A nanobody against a nucleotidyltransferase domain-containing protein, one design at a time

The target is a nucleotidyltransferase domain-containing protein from Desulfobacter postgatei, possibly one domain of a longer chain. The binder is a nanobody. Residues are numbered sequentially along each chain as shown, not by an antibody scheme.

Target sequence: MAEIPNTILKSVKDYILLLNQNGLMISKAFLFGSYAKGNFSDLSDIDLSLVSSQFEGIRFNDRNRIRKYKFQVNSDIEPMPFREEDFTQEDPFVREILETGFRII

Starting nanobody: EVQLAESGGGLVEPGGSLRLSCAASGRTISDYVVGWGRQAPGKQRELVATILLGDSPLYVDSVKGRFTISRDNAKNTVYLQMNSLKPEDTAVYYCNALELFRGGRVEESWGQGTQVTVSS

A model of the two together, with the target as the first chain:
Amino acid sequence: MAEIPNTILKSVKDYILLLNQNGLMISKAFLFGSYAKGNFSDLSDIDLSLVSSQFEGIRFNDRNRIRKYKFQVNSDIEPMPFREEDFTQEDPFVREILETGFRII
Amino acid sequence: EVQLAESGGGLVEPGGSLRLSCAASGRTISDYVVGWGRQAPGKQRELVATILLGDSPLYVDSVKGRFTISRDNAKNTVYLQMNSLKPEDTAVYYCNALELFRGGRVEESWGQGTQVTVSS
Repeated sequence: MAEIPNTILKSVKDYILLLNQNGLMISKAFLFGSYAKGNFSDLSDIDLSLVSSQFEGIRFNDRNRIRKYKFQVNSDIEPMPFREEDFTQEDPFVREILETGFRII
Repeated sequence: EVQLAESGGGLVEPGGSLRLSCAASGRTISDYVVGWGRQAPGKQRELVATILLGDSPLYVDSVKGRFTISRDNAKNTVYLQMNSLKPEDTAVYYCNALELFRGGRVEESWGQGTQVTVSS
């Protein structure tokens, strides 16, 4: 089982803290994709699910709200926003994140 | 808990320089996102400089090119070098530290503040 590099963990924590500093409170966050599976490379995206009650549930608006902060931290971060009520086992995609993802917070 | 103590404030003429120091105790500063905020009379406190866990500095536009944040982990101290000071920079400057806990809780610590006055 491959460990997630400490530099990746720091980048993700910095991103979450920067969102909090700018008024967006994240309640849960998981890495998924190649980093969660341990098959990442230097070219891999950092797939990061983010849960907040402040997301409105419109993907374009929610992603646009948080996109700019990744460039201050690590441009490889690919954030995927979820409302609290949408982050449930009923969604097969969320179920995979919950079952196989690496929980940050 | 981390405890933060600022120093280095004072009275300076426009165009002058000051270096602020923030000594941390109780915890190692390297585990925190640290920064400097300021509060002018009658205004809300604003962050002006931050240094991330990955050591990248961030600045608000009004201080870019004039202020430099740095961290010395061996001395457990954060610095703010302020150059080309303007009257608009007059404020109480506060050091701050943020820690992210599991469950999403963020703890924020502030120091007591140090006064910077830019006036002729």

Every structure and every outcome below is computed, not measured, and whether any of these designs really binds is unknown.

The first design makes one swap in the binder's CDR2, L53F, and predicted affinity falls. In the starting nanobody, L53 rests against K10, K13 and D14 of the target, and its backbone hydrogen-bonds to D14. With F53 the model finds no placement it can trust, so no new contacts can be read. Phenylalanine is also apolar, but it is larger and flat, and it may not fit the space that leucine fills. The starting design remains the current lead.

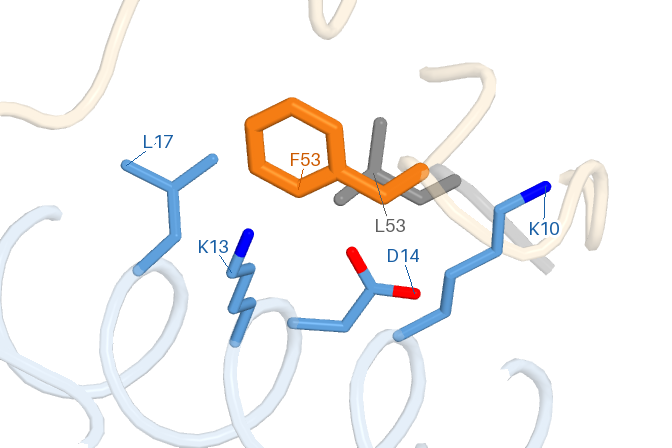
Close-up of L53F, with the old side chain in gray, the new one in orange and target residues K10, K13, D14 and L17 in blue. Here and below, any dashes link polar atoms that lie close in one sampled model; the description keeps to bonds found in a majority of the models.

The next design carries three swaps together, L52V/L58V/L98Q, and is predicted to destabilize the complex. The first two sit in CDR2, where L52 touches the target's D14 and L58 touches its Q72. The third is in CDR3, where L98 lies against Q21. None of the three new residues comes with a dependable modelled position. Valine is shorter than leucine, and glutamine is polar, so some apolar contact has probably been given up, but the trio cannot show which swap matters most. None is kept.

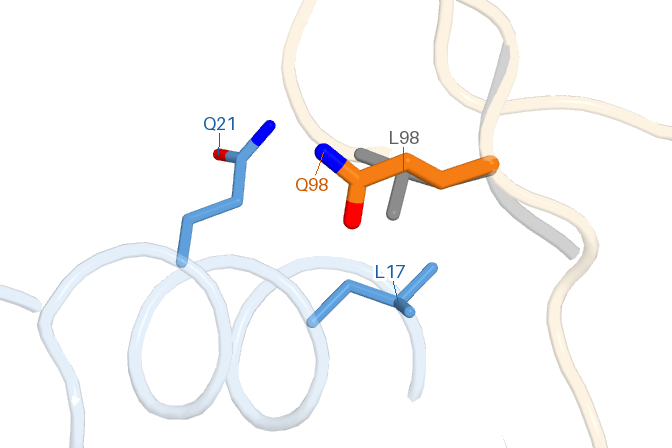
Close-up of L98Q laid onto the earlier design's pose, with target residues L17 and Q21.

Position 58 is now changed alone, with L58N. Computed binding goes down. L58 offers an apolar side chain to the target's Q72, and in its place N58 gives the model nothing it can position reliably. Asparagine is polar and a poor substitute for leucine in apolar contact, which probably accounts for the loss. L58 stays in the lead.

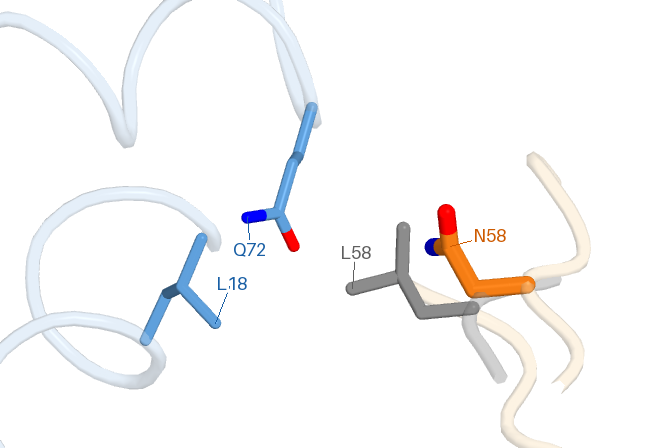
Close-up of L58N, with target residues L18 and Q72.

In CDR3, the swap G104T also lowers predicted affinity. G104 has no side chain and only grazes I26, S27 and I105 of the target. The threonine version lacks a trustworthy pose, and contacts as light as those of G104 do not explain the drop. The lead keeps its glycine.

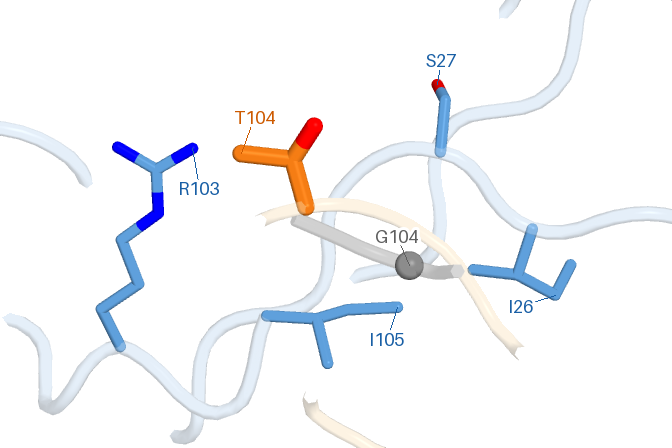
Close-up of G104T, with target residues I26, S27, R103 and I105.

Two positions earlier in the same loop, R102N leaves computed binding about where it was. R102 lightly meets the target's R103, I104 and I105, while N102 keeps only a light touch on I104. An arginine beside the target's own R103 has little to gain, since like charges repel, so trimming it may cost little. With no predicted advantage, the swap is not carried forward.

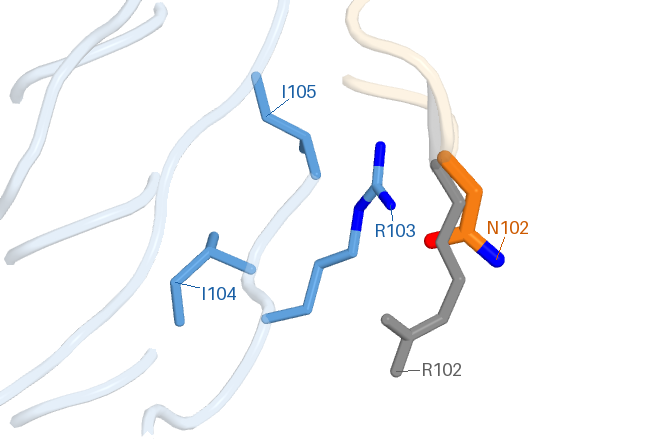
Close-up of R102N, with target residues R103, I104 and I105.

Back in CDR2, L58Y is predicted to destabilize the complex. The leucine's contact with the target's Q72 is replaced by a tyrosine that the model cannot place with confidence. Tyrosine is much bulkier than leucine and ends in a polar hydroxyl, and either feature could be a poor match here. The current lead is still the starting design.

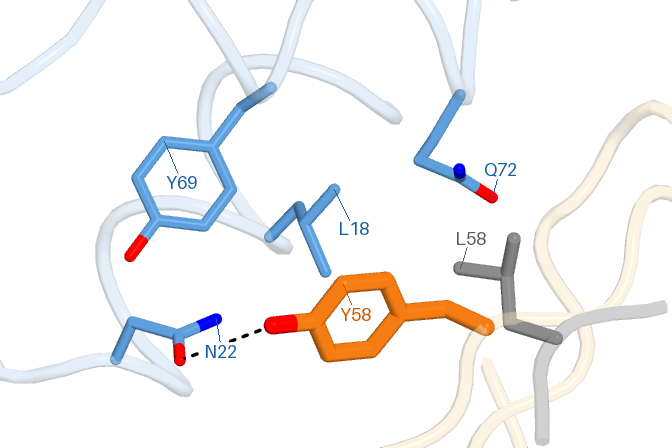
Close-up of L58Y, with target residues L18, N22, Y69 and Q72.

The design with L53P fares no better than the current lead: its predicted affinity falls. L53 contributes both a side chain, against the target's K10, K13 and D14, and a backbone hydrogen bond to D14. No reliable arrangement emerges for P53. Proline stiffens the backbone, which may make it hard to keep the loop shape that this position relies on. L53 stays.

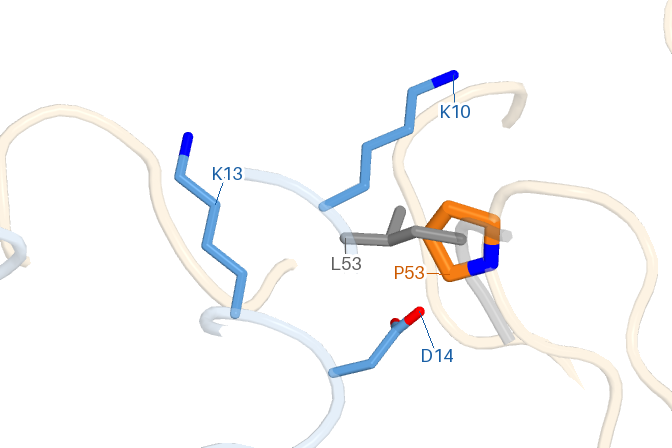
Close-up of L53P laid onto the earlier design's pose, with target residues K10, K13 and D14.

Another swap at position 58, L58S, sends computed binding down. Serine is small and polar, so it can offer little of the apolar surface that L58 turns toward the target's Q72. Once more the model does not commit to a pose, so that remains an inference. The leucine is retained.

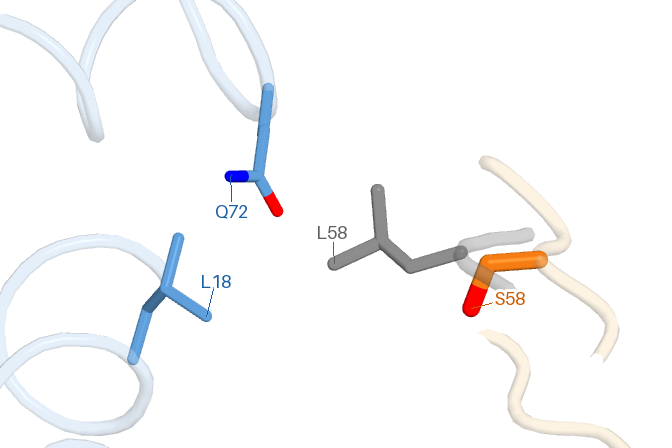
Close-up of L58S, with target residues L18 and Q72.

Three swaps now come together, one in CDR2 and two in CDR3: L53I/R102F/G104D. Predicted affinity rises by a large margin. I53 holds everything L53 had, namely the contacts with the target's K10, K13 and D14 and the backbone hydrogen bond to D14. The binder's F102 replaces light contact with fuller contact against the target's L9, K13, F102 and I104, while D104 only brushes I104 and I105. Elsewhere in the binder, V33 now reaches D14, L52 reaches V73, and T50 hydrogen-bonds to Q21. The apolar, aromatic F102 is a plausible contributor, since it gains the most contact of the three, but the design does not separate their effects. All three swaps are carried forward in the new current lead.

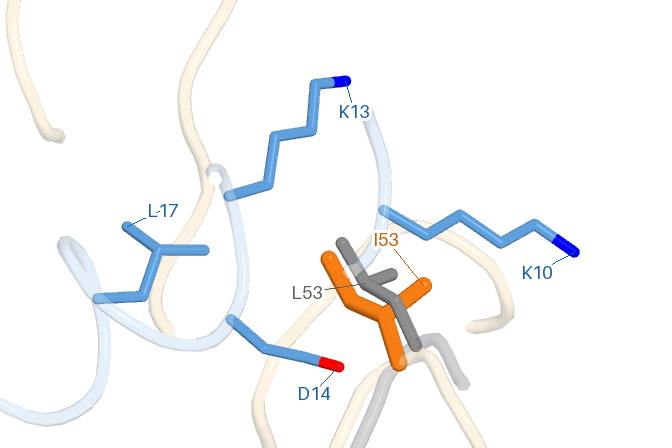
Close-up of L53I, with target residues K10, K13, D14 and L17.

Next to I53, the swap G54T is predicted to stabilize the complex further. G54 has only its backbone hydrogen bond to the target's D14. T54 keeps that bond, adds another hydrogen bond to D14 and lies against K10. Threonine brings a small side chain with a hydroxyl where glycine has none, which probably suits this polar, charged edge of the target. T54 joins the current lead.

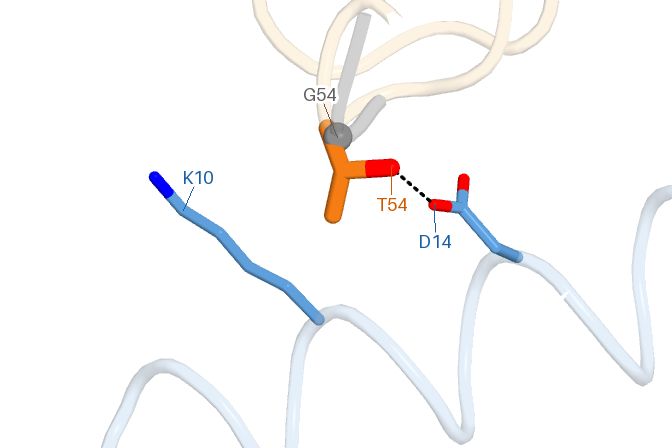
Close-up of G54T, with target residues K10 and D14.

L58N is tried again, this time in the improved lead, and computed binding drops sharply. Here L58 touches both L18 and Q72 of the target. N58 is placed this time, and it forms a hydrogen bond to Q72, but the contact with L18 is gone. Also missing are the hydrogen bonds from the binder's T50 and N96 to Q21, and the contact of L98 with N20. One new polar bond apparently does not repay the loss of apolar contact at this position. L58 remains.

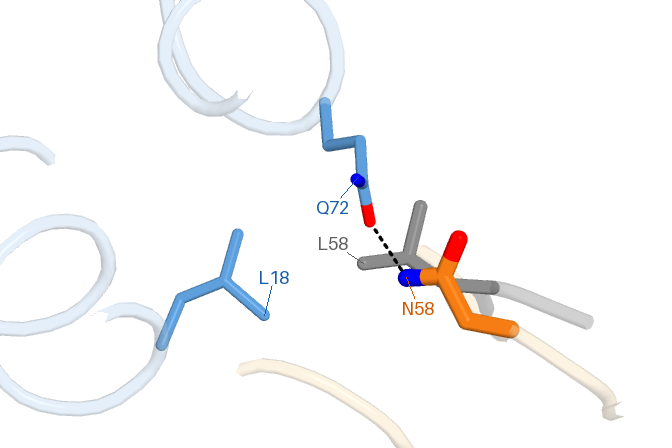
Close-up of L58N in the improved lead, with target residues L18 and Q72.

In CDR3, R105I brings a large fall in predicted affinity. The binder's R105 has only a slight contact with the target's I105, and the isoleucine version has no pose worth reading. The swap exchanges a charged side chain for an apolar one, but the contacts do not explain why that should cost so much. The current lead keeps R105.

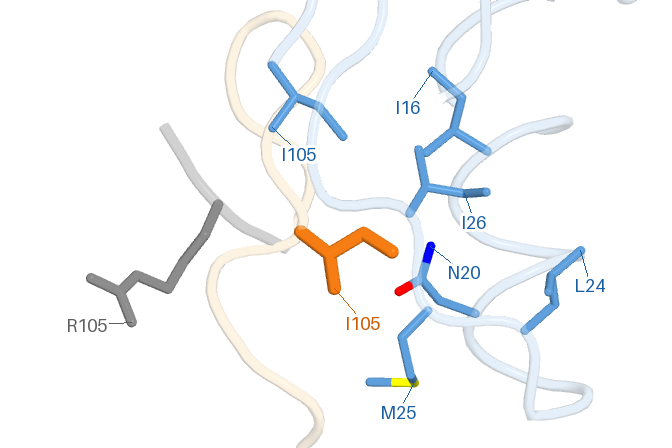
Close-up of R105I laid onto the earlier design's pose, with target residues I16, N20, L24, M25, I26 and I105.

The next design combines G35P in CDR1, L58P in CDR2 and L98R in CDR3. It is predicted to destabilize the complex strongly. G35 only skims the target's Q21, but L58 sits against L18 and Q72, and L98 against L17, N20 and Q21. The model settles on no position for any of the replacements. Two leucines in apolar contact are lost, one of them to a charged arginine, which may be much of the problem, though the shares cannot be divided. None of the three is adopted.

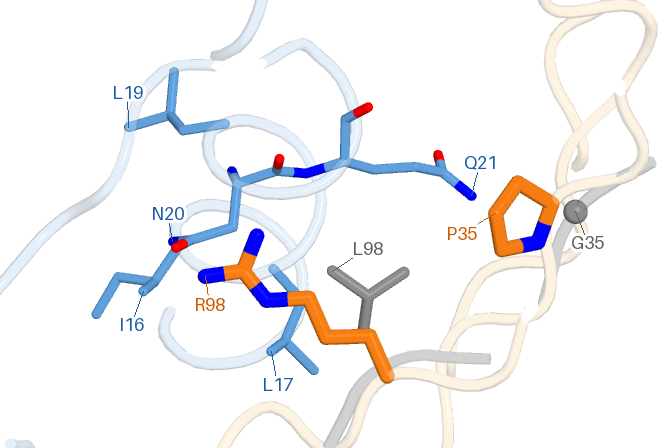
Close-up of L98R and G35P laid onto the earlier design's pose, with target residues I16, L17, L19, N20 and Q21.

In CDR1, V34A makes a small side chain smaller still, and computed binding goes up. The residue's own contact hardly differs: both V34 and A34 only skim the target's Q21. The changes lie elsewhere. The binder's D31 gains a salt bridge with K13, a natural pairing of opposite charges, while T54 loses both of its hydrogen bonds to D14. The smaller side chain may let the binder settle slightly differently, but the contacts do not establish that. A34 is carried forward in the new current lead.

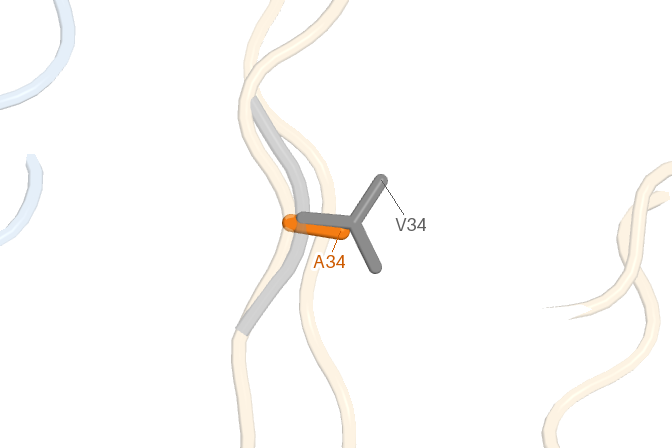
Close-up of V34A, where no target residue lies close enough to be drawn.

Position 53 changes once more, with I53N, and predicted affinity falls heavily. N53 keeps the backbone hydrogen bond to the target's D14, and T54 even regains its own. What disappears is the side chain's contact with K10, K13 and D14. Since the backbone bond survives, the likely cost is replacing an apolar side chain with a polar one. I53 stays.

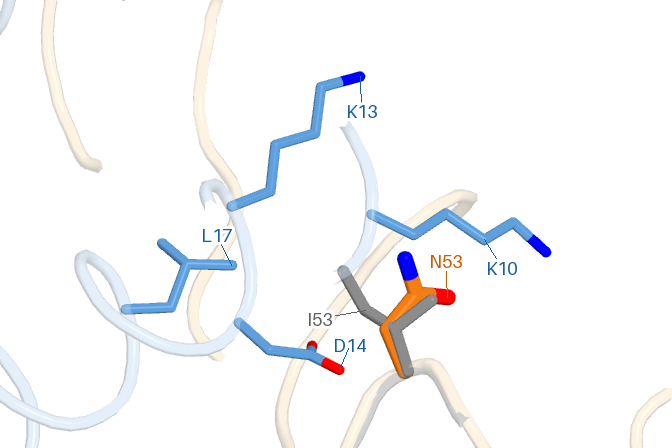
Close-up of I53N, with target residues K10, K13, D14 and L17.

The swap D104G restores the original glycine in CDR3, and the complex is predicted to be less stable. In the current lead D104 lightly meets the target's R103, I104 and I105; G104 grazes I26, S27 and I105 instead. T54 recovers its contact with K10 and its hydrogen bonds to D14, but D31 loses its salt bridge with K13 and T50 loses its contacts with Q21. The negative charge of D104 may be favorable near the target's positive R103, though the contact is slight. D104 is kept.

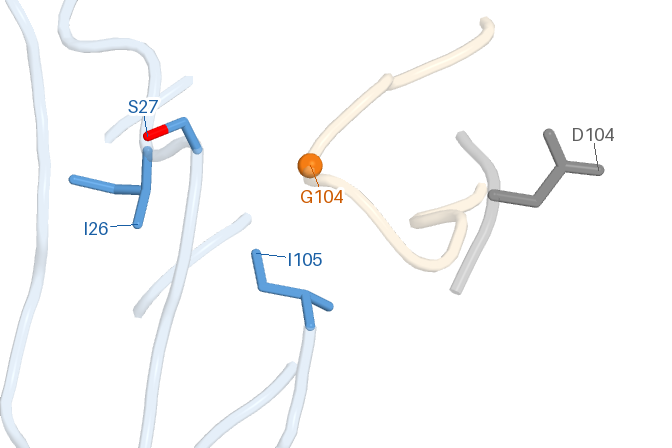
Close-up of D104G, with the old binder laid onto the new pose and target residues I26, S27 and I105.

In CDR1, V33S produces a steep drop in computed binding. V33 presses against D14 and L17 of the target, whereas S33 meets the same two residues only lightly. Here too, T54 regains its contacts with K10 and D14, while the D31 salt bridge to K13 and T50's contacts with Q21 vanish. Serine is smaller and more polar than valine, so it probably makes a weaker partner for L17. V33 is retained.

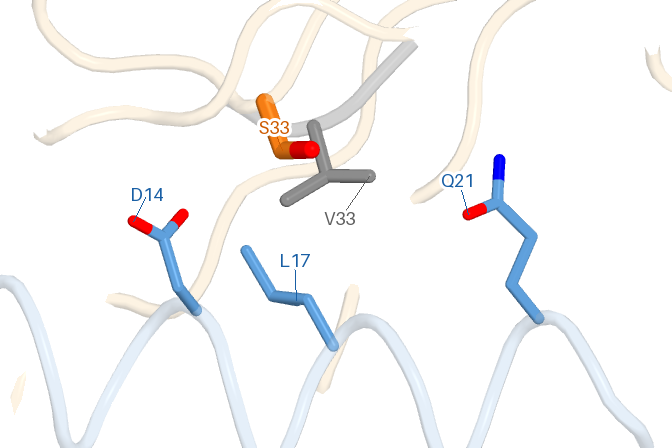
Close-up of V33S, with target residues D14, L17 and Q21.

The overall best is therefore the design that added V34A. It differs from the starting nanobody by L53I, G54T, V34A, R102F and G104D, and its predicted affinity is far higher than the start's.

Best nanobody: EVQLAESGGGLVEPGGSLRLSCAASGRTISDYVAGWGRQAPGKQRELVATILITDSPLYVDSVKGRFTISRDNAKNTVYLQMNSLKPEDTAVYYCNALELFFGDRVEESWGQGTQVTVSS

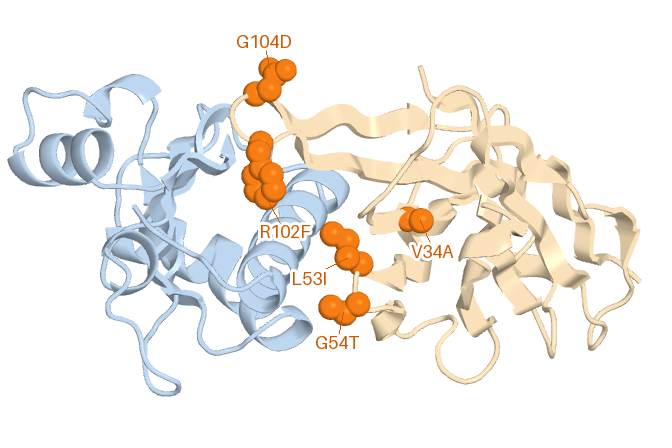
The whole final complex, with the target in pale blue, the binder in pale orange and the side chains that differ from the start shown as orange spheres.

What the predictions favor for this target is a mostly apolar binding surface with a few well-placed polar partners. At its center, the binder's V33, L98, L100 and V106 all touch the target's L17, and L100 also reaches I16, I104 and I105. V33 should stay apolar, as serine there is predicted to be costly. L98 was changed only alongside other residues, so the case against glutamine or arginine there is suggestive, and L100 and V106 were never tested.

In CDR2, position 58 favors leucine. Asparagine, serine and tyrosine each lower predicted affinity on their own, and valine and proline appear only in combinations that also do worse. Asparagine's hydrogen bond to Q72 does not rescue it. Position 53 wants an apolar side chain of the right shape beside K10, K13 and D14: leucine or isoleucine serves, while phenylalanine, proline and asparagine do not. Whether isoleucine beats leucine is unresolved, because it arrived with two other swaps.

Around this core, threonine is favored over glycine at position 54, although its contacts with K10 and D14 come and go without tracking the predicted outcome. Alanine is favored over valine at position 34, for reasons the contacts leave open. D31 can pair with K13, T50 and N96 can hydrogen-bond to Q21, and all three are worth preserving, though none was tested directly.

In CDR3, phenylalanine at position 102 gives broad contact with L9, K13, F102 and I104 of the target, but its separate value is unproven; asparagine there made no real difference in place of arginine. Aspartate is favored over glycine at position 104, and threonine did worse than glycine in the starting design. R105 is best left alone, even though its contact is slight. Above all, avoid trading the apolar contacts for polar side chains, and do not assume that one extra hydrogen bond will make up for them.